The surface this nanobody covered on its target, a VOC domain-containing protein from Sphingomonas, is made of β-strands and the loops beside them. Valines, isoleucines, a leucine and prolines give it a largely hydrophobic character, and a pair of arginines adds positive charge.

The target sequence: MAVQLSKPQIDVGMIATDIEHALRFYRDLLGFVEVGEVDLPGICHIRRLQCGETIFRIVVPAAVPDQRAHTGAYDAETGLRYLTLTVTNLAEIVASAQAAGYPVPFPPKELRPGVMSAQIADGQGVTVELMQIEPQP

The starting nanobody (a VHH of 117 residues): QVQLQESGGGLVQPGGSLRLSCAASGSIKRLDLVGWYRQAPGKQREPVAISITVSILMYAEPVKGRFTISRDNAQNKVYLQMNSLKPEDTAVYYCWLWNDETQRESWGQGTQVTVSS

All structures and binding effects described here were computed, and none was measured. Residues are numbered sequentially along each chain, without an antibody numbering scheme.

In the starting model, the binder's L33, W96 and W98 gathered around target V38, while its P47, I50 and A60 covered the stretch from target L40 to I43. Binder I52 lay against target I46, R57 and V59, and binder M58 against target C44 and P61. From CDR3, D100 formed a salt bridge with target R48, and Q103 hydrogen-bonded to the backbone of target V35. Each variant was built on the best design so far, called the template, and compared with it.

## Variant 1: T53R + M58R

T53R + M58R was predicted to weaken affinity greatly. Both positions are in CDR2, where T53 had no steady contact with the target and M58 rested on target C44 and P61. The variant could not be placed on the target with confidence. Putting a charged arginine on that nonpolar patch is a plausible cause, although the effects of the two mutations cannot be separated. The starting design remained the template.

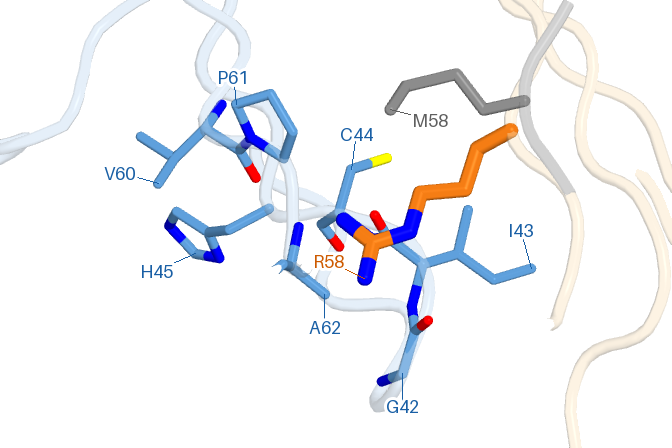
M58R laid onto the earlier design's pose near target I43, C44 and P61, with the old side chain in gray, the new one in orange and target residues in blue. Only one of the repeated predictions is pictured each time, with dashes for its possible hydrogen bonds; the discussion ignores those that don't recur across predictions.

## Variant 2: R30W + L33Q

With R30W + L33Q, affinity was expected to decrease. In CDR1, R30 had made no lasting contact, whereas L33 sat against target V38 and I46. No reliable binding arrangement emerged for the variant. Glutamine's amide needs hydrogen-bond partners that those hydrocarbon side chains cannot supply, which may explain the loss. Neither mutation was kept.

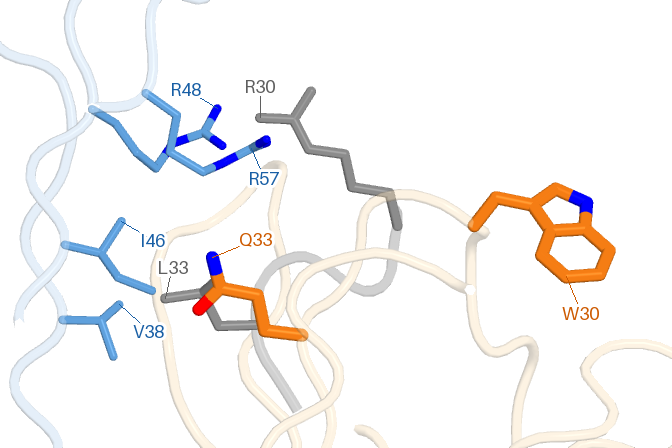
L33Q and R30W, with target V38, I46, R48 and R57.

## Variant 3: Y59E + W96H

Y59E + W96H came out as affinity-lowering in the prediction. Y59 in CDR2 had only grazed target G42 and I43, while W96 in CDR3 had leaned on target V38. The variant's position on the target was uncertain. Histidine is smaller and more polar than tryptophan and may have covered the valine less well, though the new glutamate could also have contributed. The template stayed as it was.

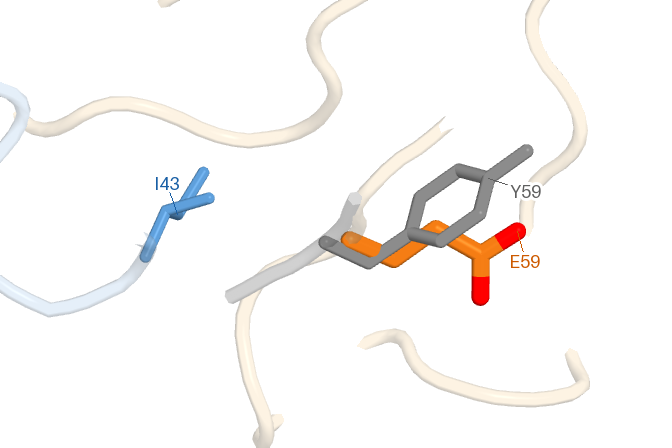
Y59E beside target I43.

## Variant 4: I50V + I52L

When the binder took on I50V + I52L, the predicted result was an improvement in binding. In CDR2, V50 kept the contact with target L40 despite being a carbon smaller. L52 still lay against target I46 and V59, and the old packing against target R57 gave way to a hydrogen bond from the backbone of L52 to that arginine. Binder M58 also reached target V59.

Both mutations preserved hydrophobic character while changing shape, so CDR2 may simply have settled more comfortably onto the strands. This variant became the template.

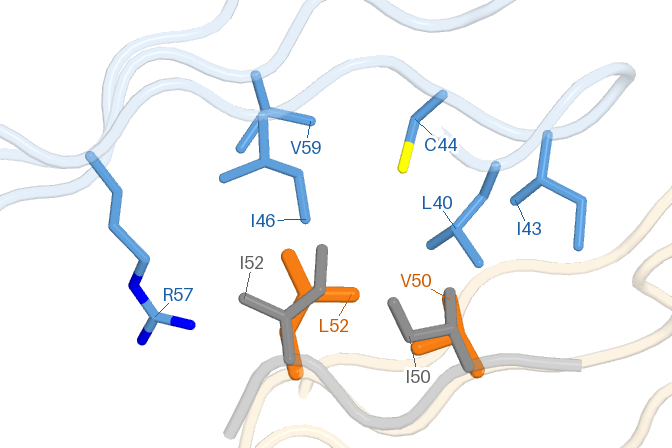
I52L and I50V, with target L40, I46, R57 and V59.

## Variant 5: R30H + L33Q

Against the template, R30H + L33Q was predicted to make a much poorer binder. In the template, binder R30 formed a salt bridge with target D11 but also sat near the like charge of target K7, and binder L33 touched target V38. The variant gave no trustworthy pose and was dropped. Both variants carrying L33Q had now lost, which casts suspicion on the glutamine, although each also changed position 30.

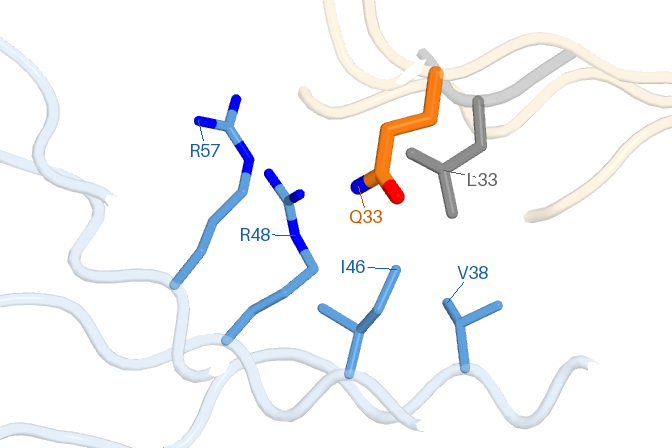
L33Q, with target V38, I46, R48 and R57.

## Variant 6: V50M + L52Y

V50M + L52Y sharply weakened the computed affinity. Binder V50 had been in contact with target L40, and binder L52 had fitted against target I46 and V59 while its backbone bonded to target R57. Both replacements are larger, so crowding between CDR2 and the strands is a reasonable guess, but there was no dependable model of the complex to check it against. The template kept V50 and L52.

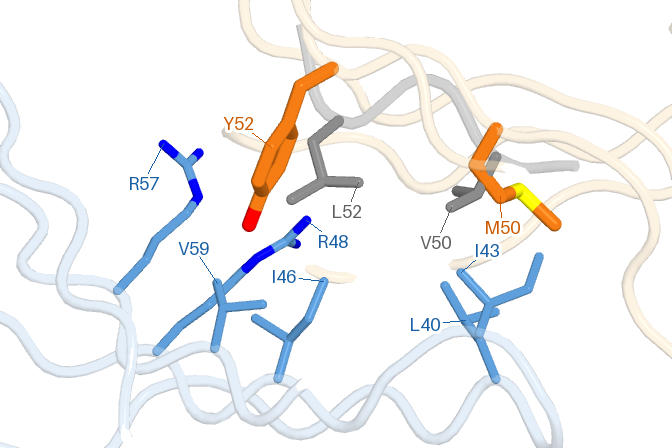
L52Y and V50M, with target L40, I46, R57 and V59.

## Variant 7: L33I + L52M

With L33I + L52M, affinity was predicted to fall. The binder's leucines had covered target V38 (from position 33) and target I46 and V59 (from position 52), and the variant could not be confidently positioned. Isoleucine branches closer to the backbone than leucine, and methionine is longer and more flexible. Since both are nonpolar, the result suggests that shape mattered at one or both sites. The pair was discarded.

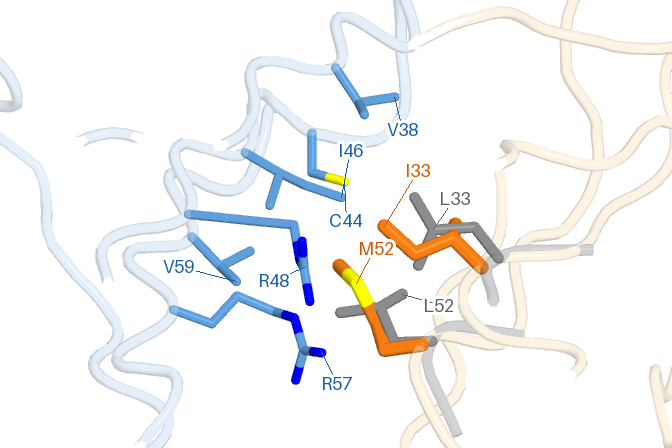
L52M and L33I, with target V38, I46 and V59.

## Variant 8: R30N + V54A

R30N + V54A was predicted to be affinity-enhancing. In CDR1, N30 made no steady contact, giving up both the salt bridge with target D11 and the close approach to target K7. Position 54 in CDR2 had no stable contact before or after. Elsewhere, binder L52 lost touch with target I46, and binder M58 with target V59.

Relief of the repulsion from target K7 may have helped, but the contacts do not readily explain the gain. Both mutations were carried into the new template.

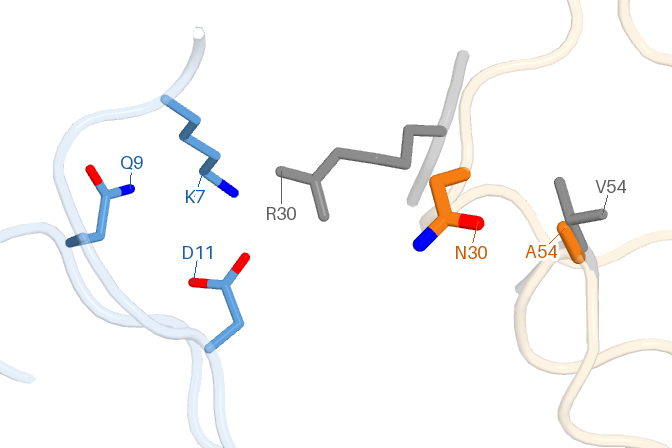
R30N and V54A, with target K7, Q9 and D11.

## Variant 9: N99S + D100Q

Giving the binder N99S + D100Q improved its modelled binding. In CDR3, position 99 made no steady contact as either residue. D100 had lain against target R48 and formed salt bridges with target R48 and R57, whereas Q100 hydrogen-bonded to that same R48 and to the backbone of target V35.

The surroundings shifted too. The backbone of binder L31 switched its hydrogen bond from target R57 to R48, binder L52 regained target I46, and binder W98 replaced Q103 against target G36. Glutamine reaches farther than aspartate and can both donate and accept hydrogen bonds, which may suit a spot between a strand's backbone and an arginine. This variant became the template.

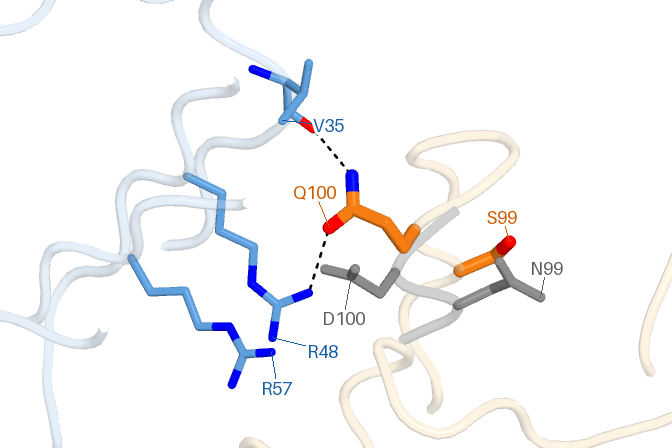
D100Q and N99S, with target V35, R48 and R57.

## Variant 10: V50M + Q100W

Compared with the new template, V50M + Q100W gave a poorer predicted binder. Binder M50 reached target I43 as well as L40, and binder W100 spread over target G36, E37, V38, I46 and R48. However, the glutamine's hydrogen bonds disappeared, as did the bond from binder L31 to target R48. Binder A60 also left target I43, and binder W98 left target G36. The added packing apparently did not make up for what it displaced, and the variant was set aside.

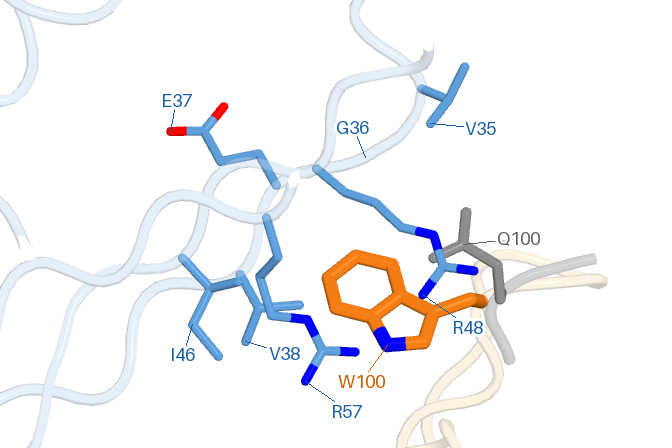
Q100W, with target V35, G36, E37, V38, I46 and R48.

## Variant 11: T53L + Y59R

T53L + Y59R was computed to weaken affinity severely. Both CDR2 positions stayed on the fringe of the interface: L53 brushed target R48 as well as R57, and R59 skimmed target I43 but no longer G42. Binder E61 gained a contact with target A63, while binder L52 lost target V59 and binder Q103 stopped packing against target V35. The binder may have shifted unfavorably, though these modest changes hardly account for so large a drop. The template was retained.

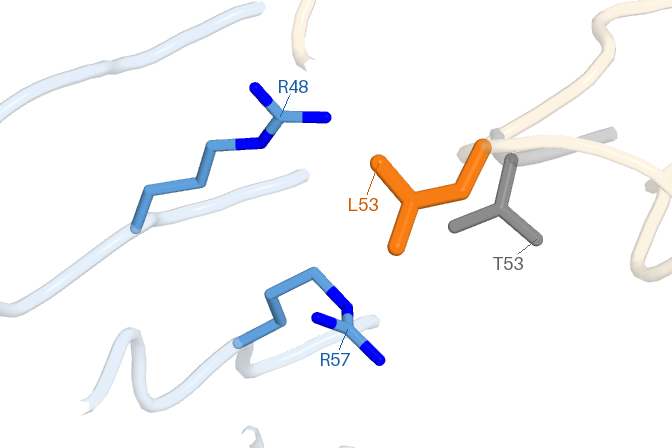
T53L, with target R48 and R57.

## Variant 12: V50I + I56V

With V50I + I56V, affinity was expected to drop steeply. Restoring isoleucine at binder position 50 added target I43 to the contact with L40, while position 56, also in CDR2, had no steady contact in either form. Binder Q100 lost its hydrogen bond to the backbone of target V35.

Every variant that enlarged V50 had lost, which suggests limited room there, although an indirect effect of I56V cannot be excluded. Neither mutation went forward.

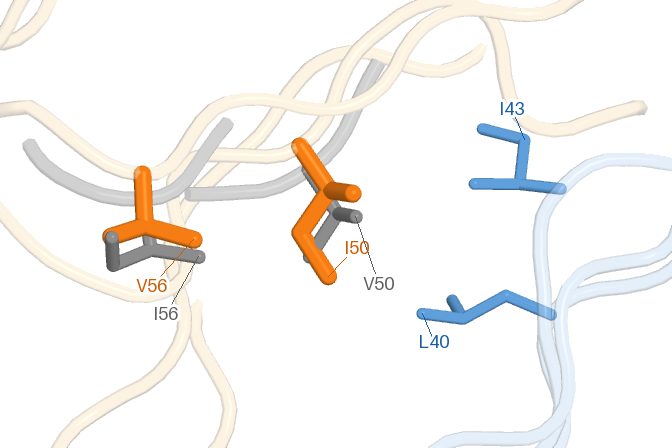
V50I and I56V, with target L40 and I43.

## Variant 13: L33F + Y59V

L33F + Y59V was modelled as strongly affinity-lowering. Binder F33 met the same target residues as the leucine had (V38, I46 and R48), and binder V59 only grazed target I43. Binder L52 lost target V59, and binder E61 picked up target A63. The larger ring may have nudged the binder aside, but those same two shifts had appeared in variant 11, so losing Y59 is also a candidate. The template was unchanged.

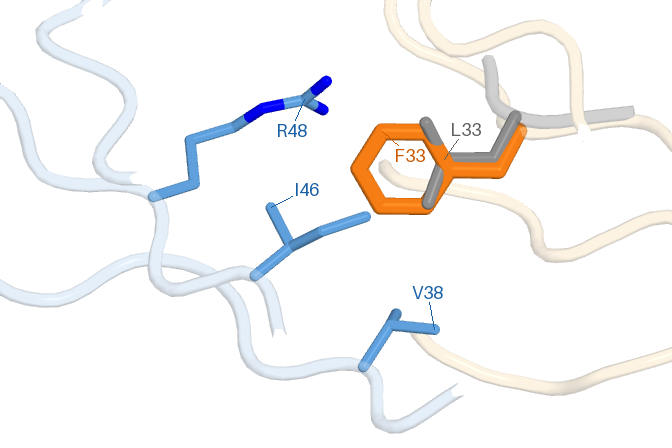
L33F, with target V38, I46 and R48.

## Variant 14: L31E + W98R

When the binder took on L31E + W98R, the predicted result was weaker binding. In CDR1, the backbone hydrogen bond from position 31 to target R48 was lost, and E31 made only glancing contact with target R57. In CDR3, R98 stayed against target V38 and bonded to the backbone of target E37, but no longer covered target G36.

Binder Q100 and Q103 both lost their hold on target V35. That loss may have outweighed the new bond and the added packing of Q100 against target R48 and of binder E61 against target A63. The variant was not kept.

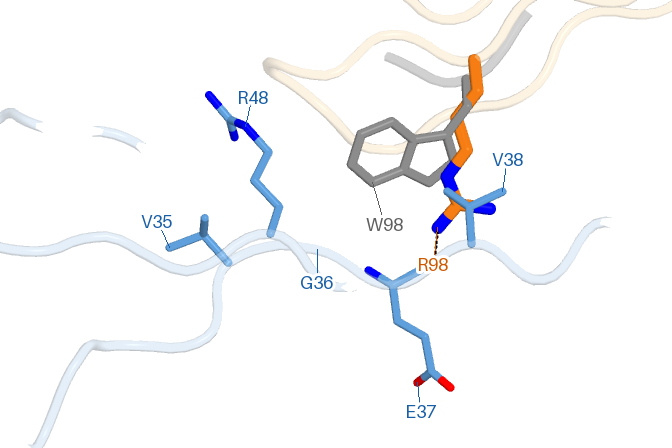
W98R, with target V35, G36, E37, V38 and R48.

## Variant 15: T53D + Y59L

Against the template, T53D + Y59L was predicted to leave the nanobody a poorer binder. Binder D53 turned a faint contact with target R57 into a salt bridge. Binder L59 brushed target I43 but not G42, and binder Q103 no longer packed against target V35. A surface salt bridge often repays little more than the cost of stripping water from its charges, and replacing Y59 may have carried its own penalty. The template stood.

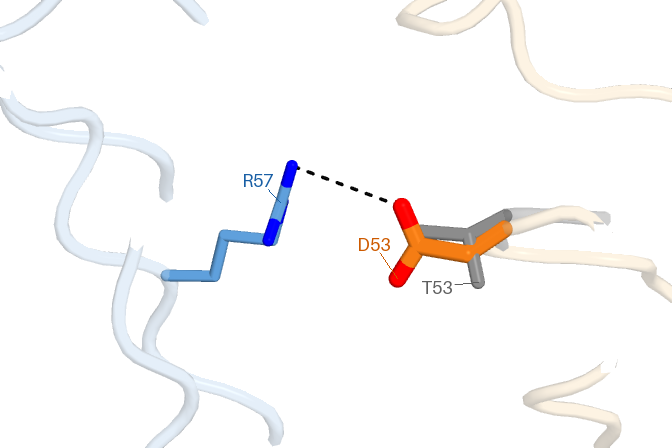
T53D beside target R57.

## The final design

The best design overall was variant 9, carrying R30N + I50V + I52L + V54A + N99S + D100Q. It was predicted to bind far better than the starting nanobody, with moderate confidence in the modelled interface.

Its sequence: QVQLQESGGGLVQPGGSLRLSCAASGSIKNLDLVGWYRQAPGKQREPVAVSLTASILMYAEPVKGRFTISRDNAQNKVYLQMNSLKPEDTAVYYCWLWSQETQRESWGQGTQVTVSS

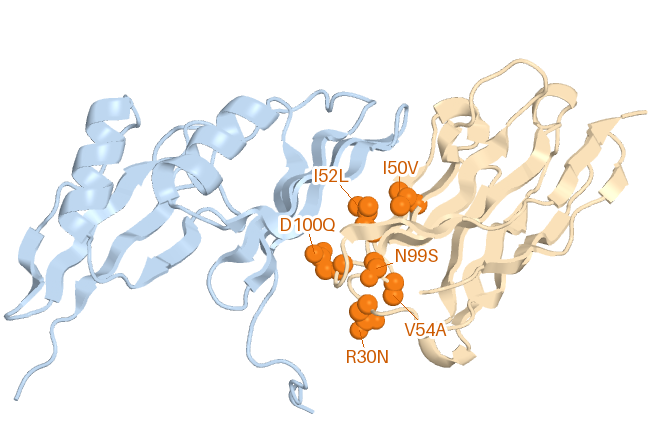
The whole final complex, with the target in pale blue, the binder in pale orange and the side chains that differ from the start as orange spheres.

## What this target wants

The predictions favored a closely fitted hydrophobic center. Binder L33, W96 and W98 surrounded target V38, and binder Y37, P47, V50 and W96 met target L40. Binder P47 and A60 covered target I43, binder L52 covered target I46 and V59, and binder M58 covered target C44 and P61. The preferred combination was a small valine at 50, leucines at 33 and 52, methionine at 58 and tryptophans at 96 and 98.

Around that center, the predictions favored neutral hydrogen-bonding groups. Binder Q100 and Q103 bonded to the backbone of target V35, while Q100 and the backbones of binder L31 and L52 engaged target R48. The best design also had a neutral asparagine at 30, where arginine had approached target K7.

The predictions argued against putting polar or charged residues in the hydrophobic center, adding bulk at binder positions 33, 50, 52 or 100, and replacing T53 or Y59, however light their contacts looked. Extra packing or a new salt bridge did not guarantee better computed binding. Because mutations always came in pairs, each preference at a single position remains an inference.